The starting design is a 92-residue helical minibinder against the Holliday junction nuclease RuvC.

Target sequence: MSSILGIDPGCSGALVMITARGTYIDHMDMPTIKVGTKSRVNGAAISAWLKKFHISHAYLEQVGAMPGQGTASMFTFGHAAGVAEGILQGLNIPYTLVTPQAWKKSAGLIGSDKDAARSRAIQLYPELRALDAKAKGQALADALLIARHGAGVNR

Starting sequence: QTRKEKFEDYALLMDEVRDVIAEQFYPPDDDEKYDKAMEIYNKYIKKLVSAYENGESDEVLISIIEEFLEELKELGGDSEMLEYFKEMLRSL

All structures here are computed, and every verdict on binding comes from a predicted interface score rather than a measurement.

Binder helix 1 runs past target Gln101, Lys104 and Phe77 to the target's Gly10–Ser12 loop. Helix 2 follows the target's Gly111–Lys114 loop and reaches its Lys134 and Ala135, while helix 4 rests on target Thr71 and Met74. Mutations are all in the binder, each made on the current lead, initially the starting design.

## Variant 1: Y26L/M38E

Binder Tyr26 lies against target Cys11 and Ser12, and binder Met38 against target Lys114. The variant ranks worse. It has no reliable pose, so lost packing at either site is only a possible cause.

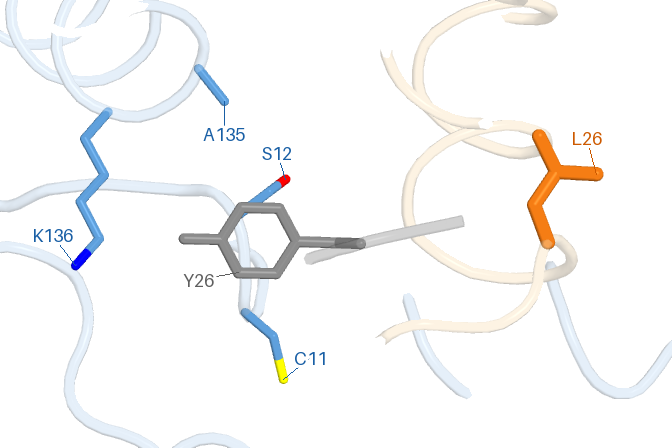
Y26L laid onto the earlier pose near target Cys11, Ser12 and Ala135, with the old side chain gray, the new one orange and target residues blue. The close-ups each come from a single predicted structure, whose polar contacts are dashed; a bond that most other predictions lack is treated as absent in the text.

## Variant 2: E23T

Binder Glu23, in helix 1, hydrogen-bonds to target Ser12 and to the backbone of both Cys11 and Ser12. Threonine is predicted to destabilize the complex. Its placement is uncertain, but it is probably too short to replace those bonds.

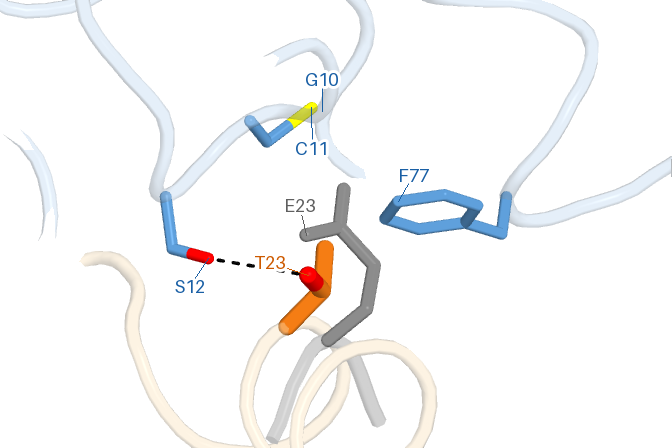
E23T beside target Gly10, Cys11, Ser12 and Phe77.

## Variant 3: E23Y/Y26G

Binder Glu23 and Tyr26 both contact target Cys11 and Ser12. This pair ranks far worse and yields no dependable pose. Removing the carboxylate and its neighboring ring plausibly loosens the hold on that loop.

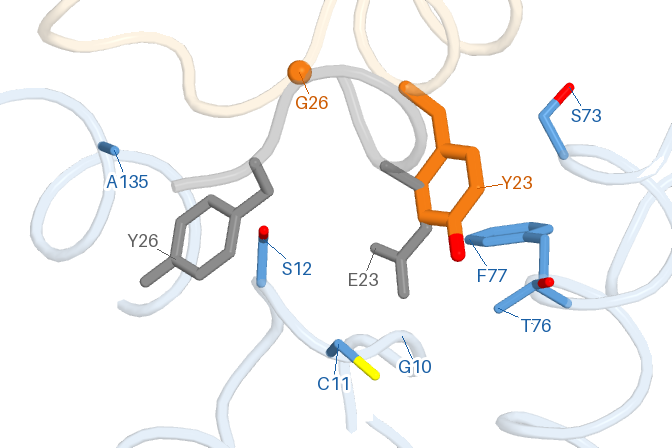
E23Y/Y26G near target Cys11, Ser12, Phe77 and Ala135.

## Variant 4: L12R/E80R

Binder Leu12 touches target Gln101, and binder Glu80 touches target Thr71. By the score, the variant is inferior. The pose is unresolved, though an arginine near target Lys104 could be repelled.

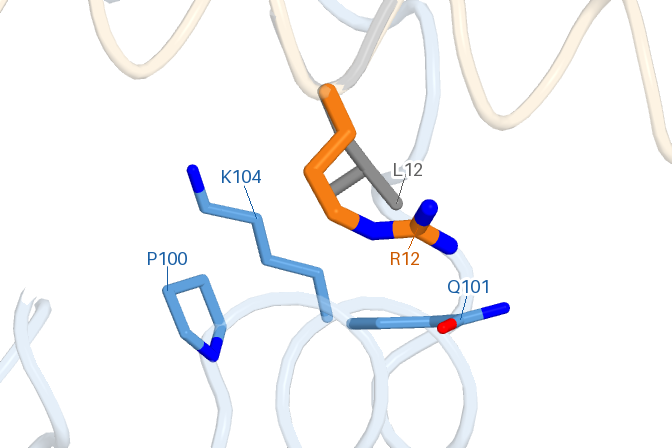
L12R laid onto the earlier pose beside target Pro100, Gln101 and Lys104.

## Variant 5: E16A/M81Q

Binder Glu16 meets target Gly64, while binder Met81 rests on target Thr71 and Met74. The result ranks worse. No trustworthy pose emerges, and either the smaller alanine or the more polar glutamine could cost packing.

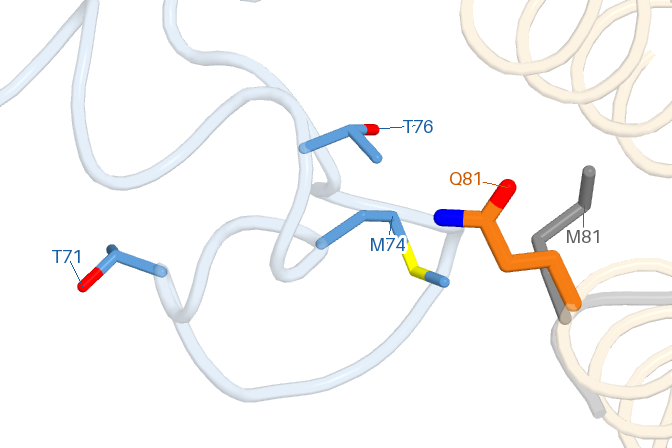
M81Q beside target Thr71, Met74 and Thr76.

## Variant 6: Y41F

Binder Tyr41, in helix 2, hydrogen-bonds to the target's Ser112 backbone and leans on its Asp113 and Lys114. The ranking is essentially unchanged, and the starting design remains the current lead. Phenylalanine loses the bond but keeps the packing, suggesting that the hydroxyl is dispensable.

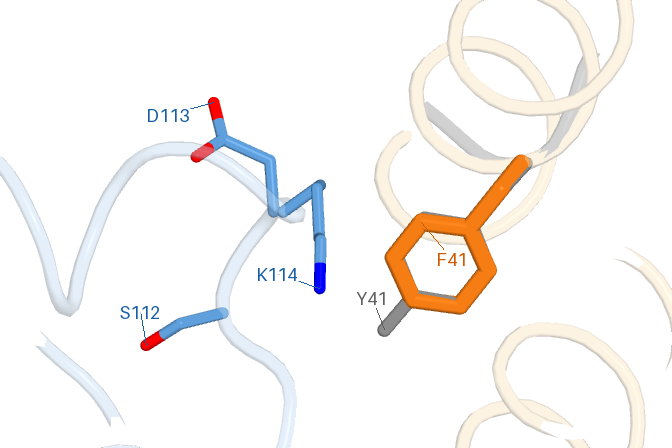
Y41F against target Ser112, Asp113 and Lys114.

## Variant 7: E16F/E80T

Binder Glu16 and Glu80 touch target Gly64 and Thr71, respectively. The variant ranks better and becomes the current lead.

The pose shifts, and binder Phe16 settles among target Val63, Gly64, Gln69, Ala72 and Ser73, while binder Thr80 makes no lasting contact. Binder Val20 gains target Thr76, and binder Asp78 releases target Ser73. An aromatic ring likely suits this uncharged patch better than a carboxylate, although neither mutation is tested alone.

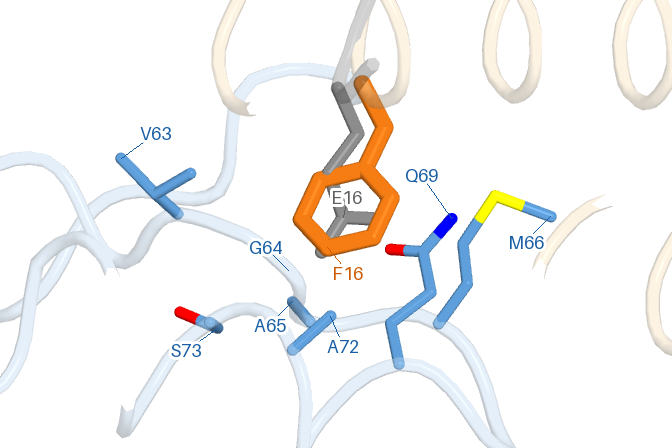
E16F among target Val63, Gly64, Gln69, Ala72 and Ser73.

## Variant 8: Y34W

Binder Tyr34, in helix 2, sits on target Ala135. Tryptophan is predicted to stabilize the complex and is carried forward. It touches the same alanine, and two contacts seen at the start return: binder Pro28 with target Ala135, and the salt bridge from binder Asp35 to target Lys134. The larger ring may help seat its neighbors.

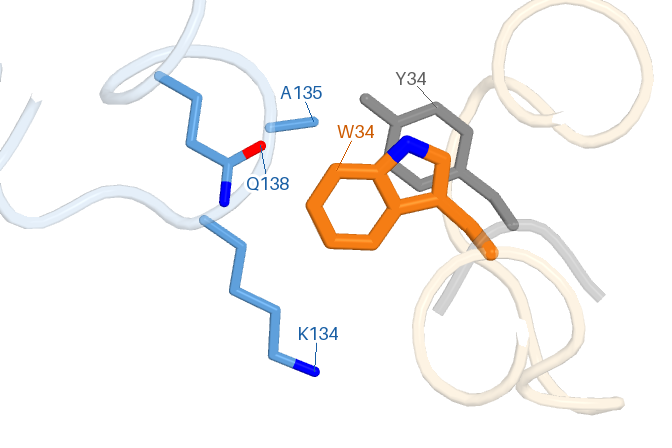
Y34W beside target Lys134, Ala135 and Gln138.

## Variant 9: A11W

Binder Ala11, in helix 1, only grazes target Ile110 and Gly111. The variant ranks about level with the current lead and is not kept. In a shifted pose, tryptophan contacts target Lys104 and Leu109–Gly111 and bonds to the target's Ser112 backbone. Binder Tyr41 and Asn42 lose their bonds to the target backbone, which may cancel the gain.

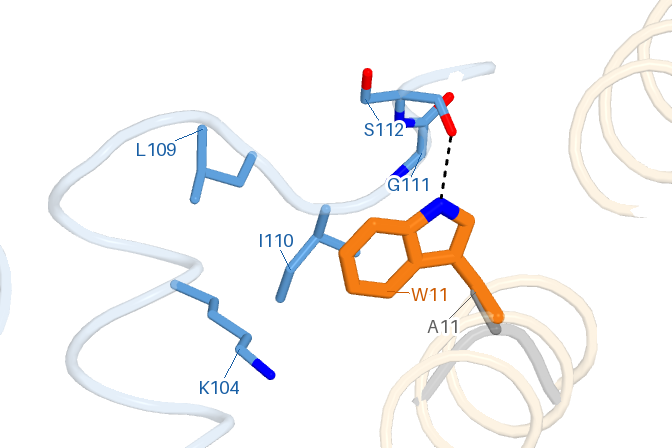
A11W near target Lys104 and Leu109–Ser112.

## Variant 10: D9N/R18Y

Binder Asp9 touches target Met66, and binder Arg18 lies against target Lys114, close to the like charge of target Lys104. Superior by the score, this variant becomes the current lead.

Binder Asn9 and Tyr18 retain the packing, and binder Asp15 and Asp19 both gain salt bridges to target Lys114. Removing a positive charge beside two lysines plausibly relieves repulsion and favors these pairings, but the share due to D9N is unknown.

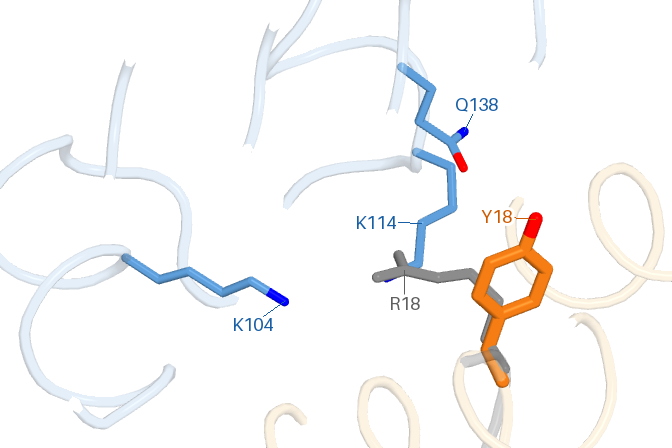
R18Y near target Lys104, Lys114 and Gln138.

## Variant 11: D15V/E23K

Binder Asp15 pairs with target Lys104 and Lys114, while binder Glu23 bonds to target Cys11 and Ser12. Together the mutations are predicted to destabilize the complex greatly. Valine still touches target Lys104 but forms no salt bridges, and the new lysine only brushes the loop. Losing either set of polar contacts could account for the drop.

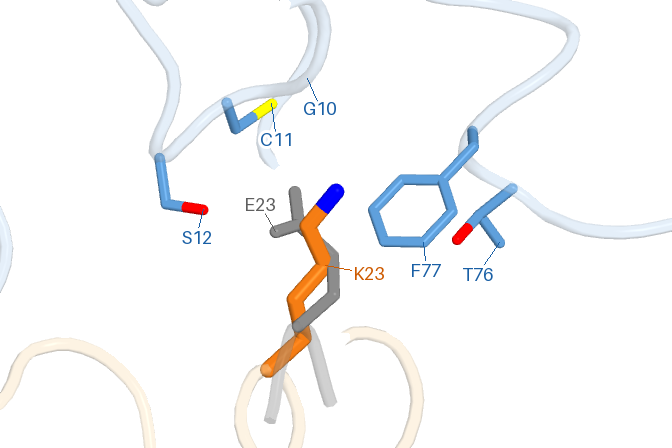
E23K near target Cys11, Ser12, Thr76 and Phe77.

## Variant 12: I45Y

Binder Ile45, in helix 2, fits against target Gly111, Ser112 and Asp113. Tyrosine here ranks far worse. The pose moves, the ring scarcely meets the loop, and binder Glu8 and Leu12 lose target Ile110. The larger side chain may be hard to accommodate without disturbing helix 1.

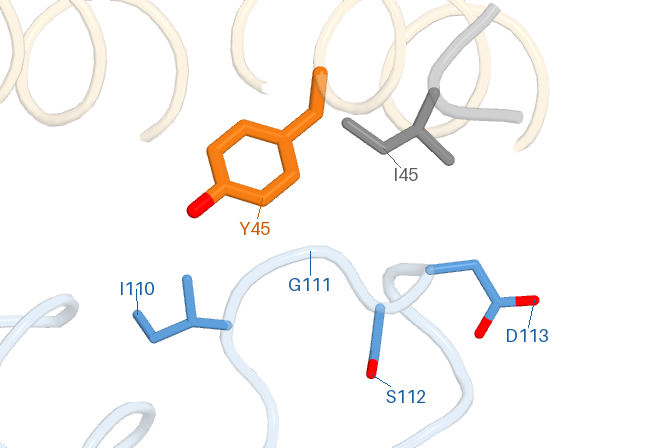
I45Y beside target Ile110–Asp113.

## Variant 13: K46Y

Binder Lys46 makes only marginal contact with target Asp113. The mutation proves inferior by the score. Tyrosine finds no stable partner, and binder Phe16 loses target Val63 and Ala72 while gaining target Met66. A weak charge attraction may be lost, but the local contacts do not clearly explain the result.

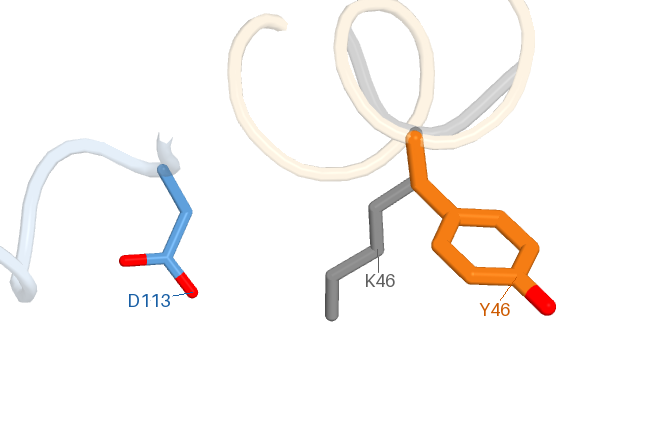
K46Y near target Asp113.

## Variant 14: D19E/E23Q

Binder Asp19 touches target Phe77 and pairs with target Lys114, and binder Glu23 holds the target's Cys11–Ser12 segment. The variant ranks far worse. Binder Glu19 keeps the salt bridge but approaches the negative charge of target Asp142, while binder Gln23 loses the loop hydrogen bonds. Both may contribute, as backbone NH groups generally favor a carboxylate over a neutral amide.

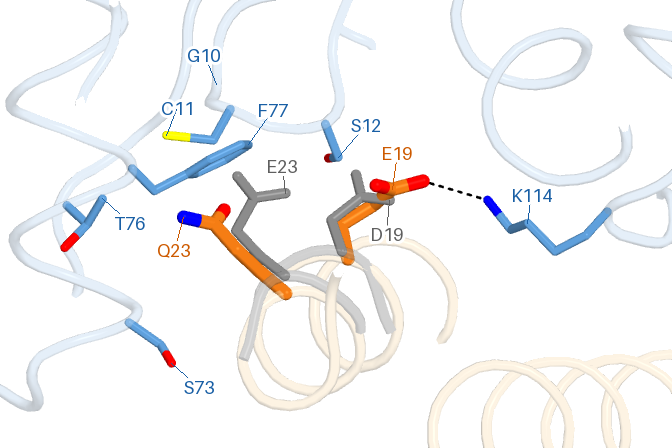
D19E/E23Q near target Cys11, Ser12, Phe77 and Lys114.

## Variant 15: I45Y/Y84L

Binder Ile45 lies along target Gly111–Asp113. Binder Tyr84, in helix 4, bonds to the target's Gly68 backbone and touches its Ala72. The combination ranks worse.

This time binder Tyr45 bonds to the backbone of target Gly111 and Asp113, while binder Leu84 touches target Thr71 and Ala72 without the old hydrogen bond. Binder Asn9 loses target Met66, and binder Asp15 its bridge to target Lys114. As with I45Y alone, the cost may lie in disturbed helix 1 contacts.

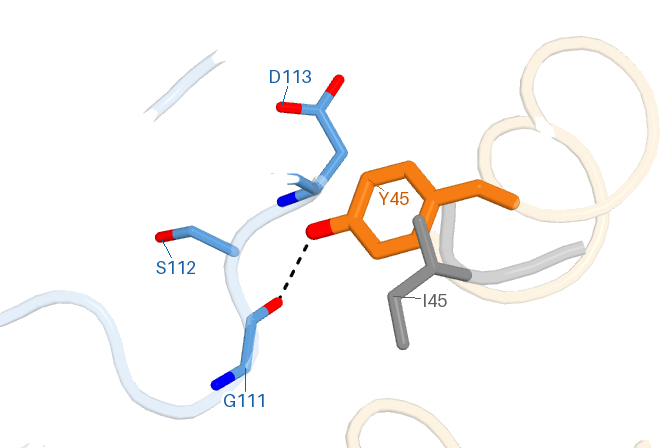
I45Y against target Gly111, Ser112 and Asp113.

## The final design

The best design is variant 10, carrying D9N/E16F/R18Y/Y34W/E80T. It ranks far better than the start, and its interface is predicted with confidence.

Final sequence: QTRKEKFENYALLMDFVYDVIAEQFYPPDDDEKWDKAMEIYNKYIKKLVSAYENGESDEVLISIIEEFLEELKELGGDSTMLEYFKEMLRSL

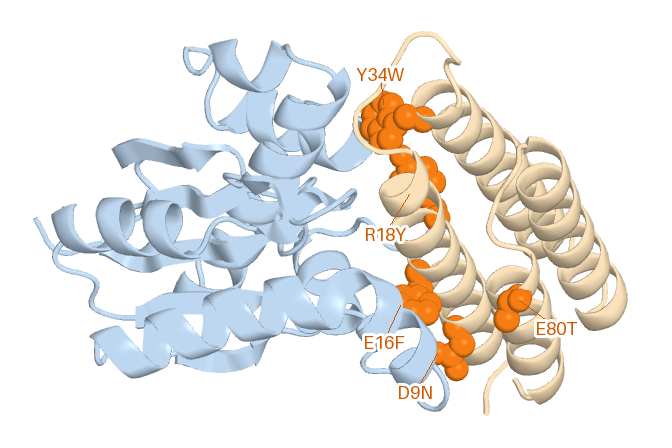
The final complex, with the target pale blue, the binder pale orange and side chains that differ from the start as orange spheres.

## What this target wants

The predictions favor glutamate at binder position 23, bonded to target Cys11 and Ser12. Every variant replacing it ranks lower, although only E23T tests it alone. They also favor aspartates at binder positions 15 and 19 facing the target's Lys104 and Lys114, and tryptophan at 34 over target Ala135. Paired mutations support phenylalanine at binder position 16, between target Val63 and Ala72, and an uncharged ring at 18.

Along the target's Gly111–Lys114 loop, binder position 41 accepts tyrosine or phenylalanine, whereas binder Ile45 and Lys46 are both preferred to tyrosine. The predictions argue against added bulk at binder position 45 and, more tentatively, against positive charge near target Lys104. Extra contacts on this loop bring no predicted gain in the variants where established ones give way.